Student: The target is the ATP synthase F1 complex delta/epsilon subunit N-terminal domain-containing protein from Candidatus Amesbacteria: MAKLALQVEVRSRQGLMFEGELFALSSFNKTGPFDVLPTHTNFITMIKDKLTLRRQDGRTEEINVADGVMMVEGNKVKVFLGITKT

The starting nanobody, numbered sequentially, is: EVQLVESGGGQVETGGSLRLSCQASGSISRFSLVAWFRQRPGKEREFVATIIIKDGITTYGSSVKGRFTISRDNAKSTVYLQMNSLKPEDTAVYYCYAIRGAAASWGQGTQVTVSS

Co-folded model of the target and the binder:
């Protein structure tokens, strides 16, 4: 199997914000905080509040989230921020 | 917040063994993942081993695979790193790391020294 990694892309209305490998992701949805691990699961969820990018060396970066959608397919993750326009 | 405390570090000869423990202040059953990292002198921190708590899947860094084993004991709220066939290049500070509910915690580290 490949090493423990997620392949992640984060985009906003202004373009690409992040692309690369991560150890894990964390965020919040309507049921509360959750973590995404490279475990070959599939789901789609709306996200809010914060997106935490956890790098392979344990360093973290945080992105504030008003609204967004996260799509997880296996070890691949795509995030689209700023999806709601009123 | 969860506190993590490592123990079991020390000095050992090449070829020897040590078992590190990482005790959590709360139940580890709610963690997503527990991992060991290490920082060798003058080097960046590097991944050693991880266990995904829900299903017990383990992953190892290439330099330790076959020699190190990560395991857990939920009843004792503890994760272990069994280190066998130790080499001088395994000398490092070893850190426990855990992810729970969109938060991460680090232990303070325990020194492992492997002498020639």
């Amino acid at each position: 199997m490949a090493k423990l990694a997620l392949q992640v892309e984060v985009r906003s209305r202004q373009g690409l914000m992040f692309e690369g490998e991560l150890f894990a992701l964390s965020s919040f949805n309507k049921t509360g905080p959750f973590d995404v691990l490279p475990t070959h699961t599939n789901f789609i969820t709306m996200i809010k509040d914060k997106l935490t990018l956890r790098r392979q060396d344990g360093r973290t970066e945080e992105i504030n989230v008003a609204d967004g959608v996260m799509m997880v397919e296996g070890n691949k993750v795509k995030v689209f921020l700023g999806i709601t326009k009123t | 917040e969860v506190q993590l405390v490592e123990s079991g570090g020390g000095q050992v000869e090449t070829g020897g063994s040590l078992r590190l423990s990482c005790q959590a202040s709360g139940s580890i059953s709610r963690f997503s993942l527990v991992a060991w990292f290490r920082q060798r002198p003058g080097k960046e921190r590097e991944f050693v081993a991880t266990i995904i708590i829900k299903d017990g899947i383990t992953t190892y860094g290439s330099s330790v695979k076959g020699r190190f084993t990560i395991s857990r004991d939920n009843a004792k709220s503890t994760v272990y790193l069994q280190m066998n066939s130790l080499k001088p290049e395994d000398t490092a500070v070893y850190y426990c790391y855990a992810i729970r509910g969109a938060a991460a915690s680090w232990g303070q580290g325990t020194q492992v020294t492997v002498s020639s």

Tutor: Every structure and change in binding here is computed, not measured.

Student: Would A35I/A103Q be a step backward for this binder?

Tutor: Yes, predicted binding worsens. Binder A35 in CDR1 only grazes target F23, and A103 in CDR3 grazes target R54. With both enlarged, no reliable binding arrangement emerges, and this round cannot separate their effects.

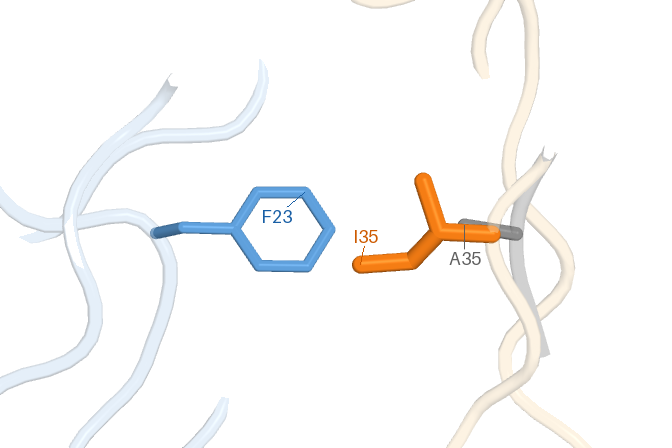
A35I overlaid on the earlier pose near target F23, with the old side chain gray, the new one orange and target residues blue. Here and below, any dashes link polar atoms that lie close in one sampled model; the text goes by what most predictions agree on, which may be fewer bonds.

Student: Does Y97F/A103D improve complementarity with the target?

Tutor: No, computed binding worsens. Binder Y97 in CDR3 rests against target F23. Phenylalanine keeps the ring, and aspartate could in principle pair with target R54, yet the complex becomes uncertain. Either replacement could be responsible.

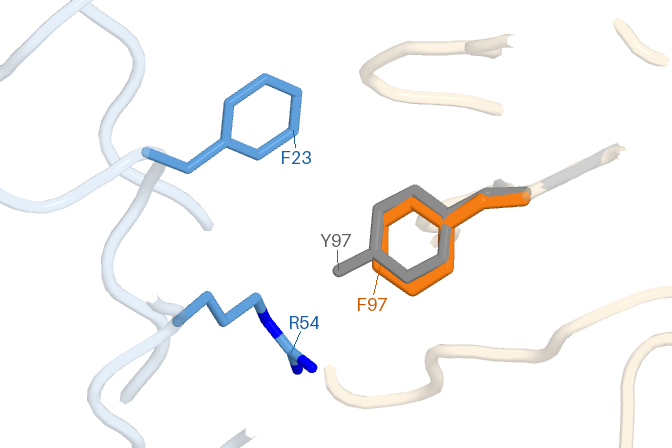
Y97F overlaid on the earlier pose, with target F23 and R54.

Student: Does A35I alone raise, lower or preserve binding?

Tutor: It lowers predicted binding, again with no trustworthy pose. The space beside target F23 may be too tight for a branched side chain.

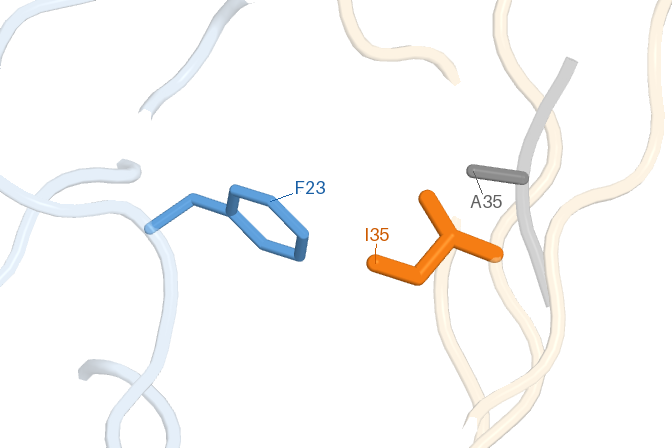
A35I beside target F23.

Student: Would I99L be a step backward?

Tutor: No, a large predicted step forward. Both side chains at this CDR3 position lie against target D35 and R54, so the contacts don't explain the gain. Leucine branches farther from the backbone and may fit more comfortably. This design becomes the current lead.

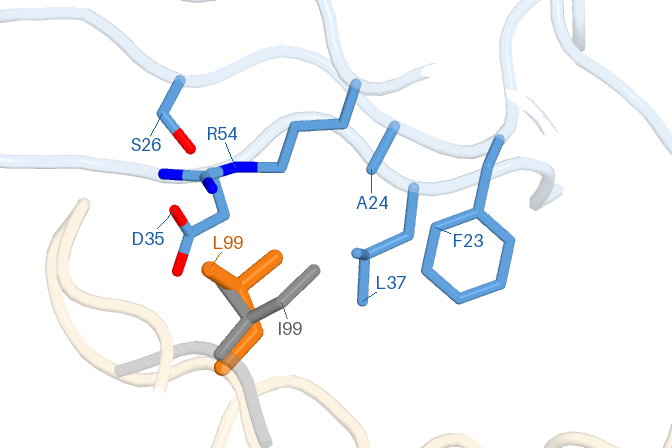
I99L among target F23, A24, S26, D35, L37 and R54.

Student: Does A35Y make for a better fit?

Tutor: No, modelled binding worsens. Tyrosine reaches target F23, but binder F37 and Y97 lose their contacts with it. Y97 gains a hydrogen bond to target R54, and binder E44 no longer sits near the like-charged target D57, but evidently neither compensates. The new ring seems to displace useful packing.

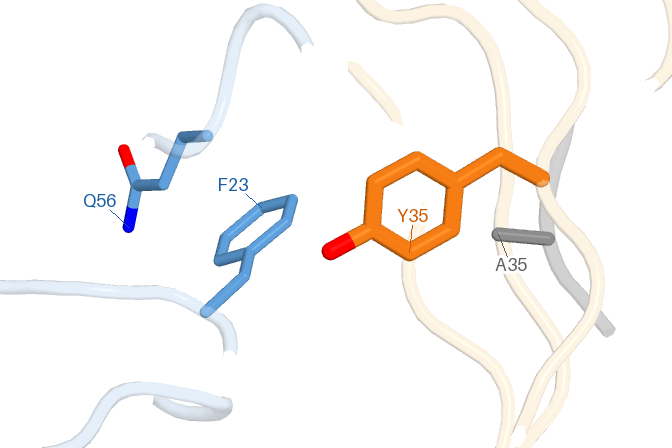
A35Y with target F23 and Q56.

Student: Which way does L99K move binding?

Tutor: Sharply down in the prediction, with no dependable pose. Lysine might pair with target D35, but leucine also lies against the positive target R54. I infer that this spot suits a nonpolar side chain better than a positive one.

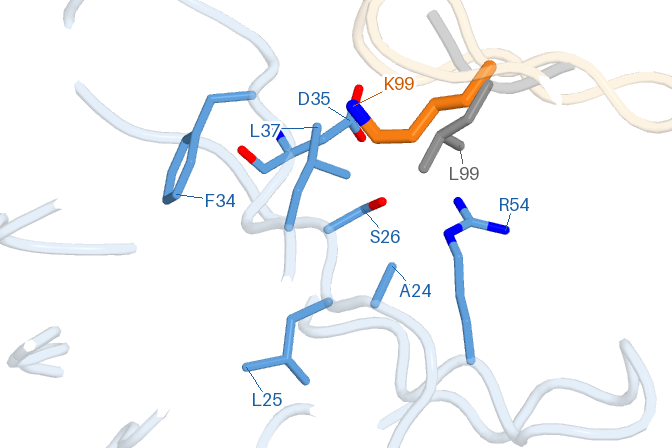
L99K overlaid on the earlier pose, with target residues including D35 and R54.

Student: Would L33S set the binder back?

Tutor: Yes, predicted binding worsens. Binder L33 in CDR1 spans target F23 and L37, while the small, polar serine reaches only L37. Binder S32 also slips off L37. Losing hydrophobic cover on F23 is the likely cost.

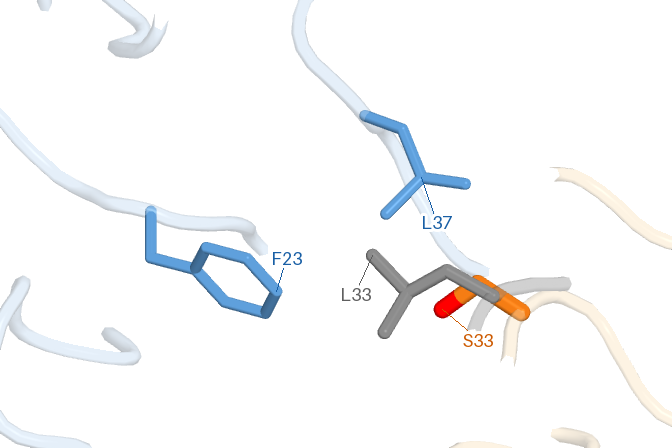
L33S with target F23 and L37.

Student: Does S32T improve complementarity?

Tutor: No, computed binding worsens. Serine and threonine at this CDR1 position both hydrogen-bond to target D35 and touch D35 and L37. The contacts offer no explanation, though the extra methyl may be awkward to accommodate.

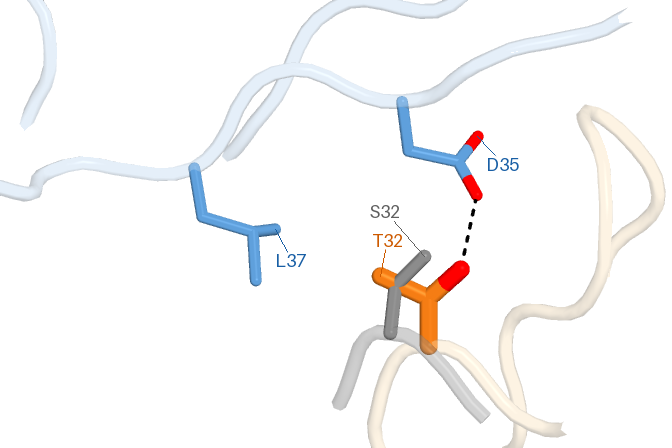
S32T with target D35 and L37.

Student: Does S32G/L99N raise, lower or preserve binding?

Tutor: It greatly lowers predicted binding, leaving the pose unresolved. Glycine removes the hydroxyl that can bond to target D35, and asparagine puts a polar amide where leucine rests against D35 and R54. Either or both could matter.

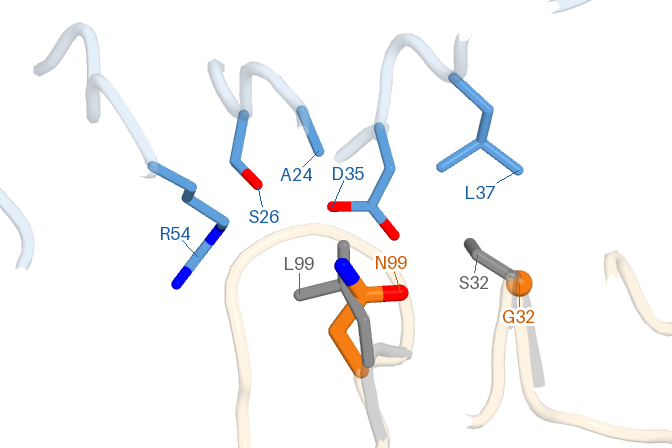
S32G/L99N overlaid on the earlier pose, with target residues including D35, L37 and R54.

Student: Would L33M be a step backward?

Tutor: No, the prediction is more like standing still, and the current lead keeps L33. Methionine, also hydrophobic, retains contact with target F23 and L37. Binder S32 loses L37 here too, which suggests that L33S suffers mainly from losing F23.

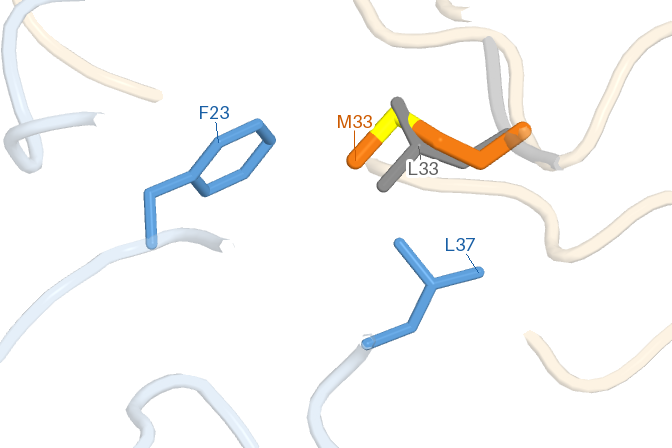
L33M with target F23 and L37.

Student: Does I52Y improve the match to the target?

Tutor: Yes, predicted binding improves greatly. In the current lead, I52 in CDR2 touches only target L37. Tyrosine lies against target L4, L37, P38 and T39, although binder L33 gives up its contact with L37. The broad ring probably suits this largely nonpolar loop surface. Y52 joins L99 in the current lead.

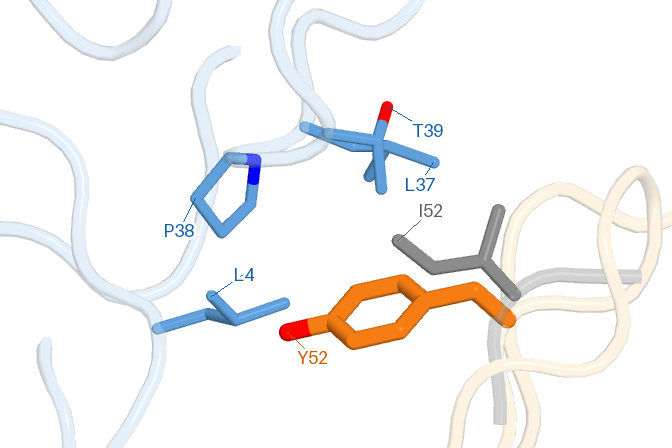
I52Y with target L4, L37, P38 and T39.

Student: What does L99T/A102M do to binding?

Tutor: It lowers modelled binding severely, and no convincing complex forms. Binder A102 in CDR3 touches target P33, while its backbone hydrogen-bonds to target D35 and R54. Methionine might crowd that arrangement, or the shorter, polar threonine might lose leucine's packing on D35 and R54. This round can't tell which.

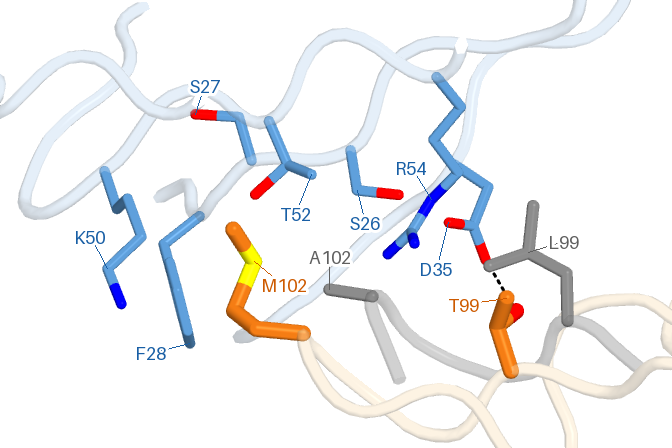
L99T/A102M with target residues including F28, D35 and R54.

Student: Would T59S/G101R be a step backward?

Tutor: No, a predicted step forward. In CDR2, T59 leans on target L4, whereas serine hydrogen-bonds to L4's backbone. In CDR3, arginine keeps glycine's backbone hydrogen bond to target D35 and adds packing on target P33. Neither replacement can be credited alone, and both enter the current lead.

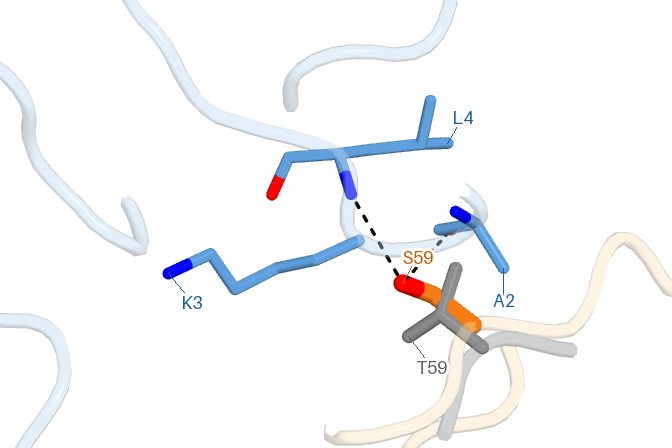
T59S with target A2, K3 and L4.

Student: Does A35K improve complementarity?

Tutor: No, predicted binding worsens markedly, with no credible pose. Lysine brings length and charge to where alanine just brushes target F23. Since isoleucine and tyrosine also do worse, limited room is the likely common cause.

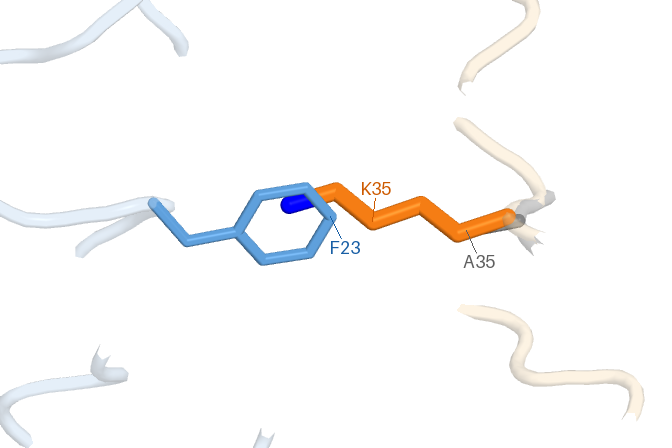
A35K overlaid on the earlier pose beside target F23.

Student: Does S32K raise, lower or preserve binding?

Tutor: It lowers computed binding. Lysine still touches target D35, but serine's hydrogen bond to it and the contact with target L37 both disappear. Opposite charges apparently don't make up for the short side chain's fit.

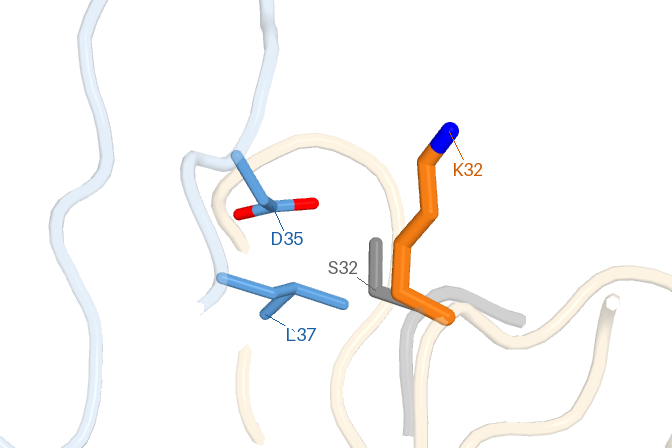
S32K with target D35 and L37.

Student: Would R100Y set the binder back?

Tutor: No, predicted binding stays about level, and the current lead keeps R100. Both side chains at this CDR3 position only skim target D35, so they probably contribute little.

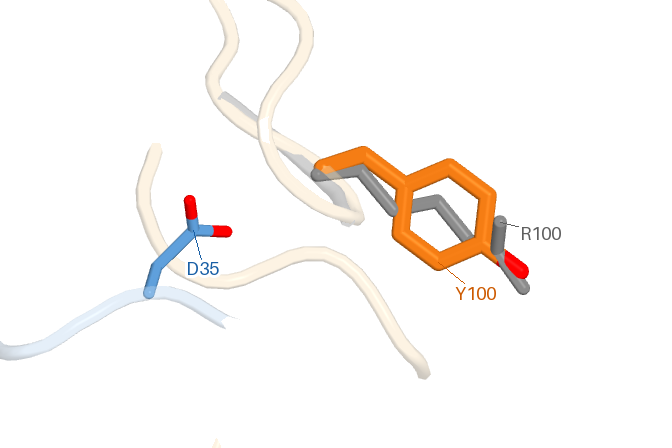
R100Y near target D35.

Student: Which design comes out best overall?

Tutor: The one carrying I52Y/T59S/I99L/G101R, predicted to bind far better than the start, with a confidently modelled interface: EVQLVESGGGQVETGGSLRLSCQASGSISRFSLVAWFRQRPGKEREFVATIYIKDGITSYGSSVKGRFTISRDNAKSTVYLQMNSLKPEDTAVYYCYALRRAAASWGQGTQVTVSS

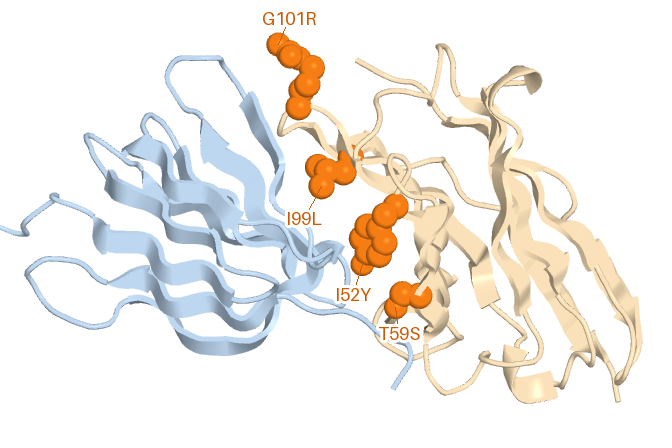
The final complex, with the target pale blue, the binder pale orange and side chains that differ from the start as orange spheres.

Student: What does this target want from a binder?

Tutor: The predictions favor hydrophobic cover over target F23, supplied by binder L33, F37, F47, T50 and Y97. Methionine also serves at binder position 33, and alanine is preferred at 35. The target loop surface of L4, L37, P38 and T39 favors a broad aromatic side chain, binder Y52.

Around target D35 and R54, the predictions favor leucine at binder position 99, a small hydrogen-bonding serine at 32, and backbone hydrogen bonds from residues 101 and 102. Binder S59 and R101 help as a pair, reaching target L4's backbone and P33.

They argue against bulk at binder position 35, serine at 33, larger side chains at 32, and lysine at 32 or 99, however inviting the negative charge of target D35 looks.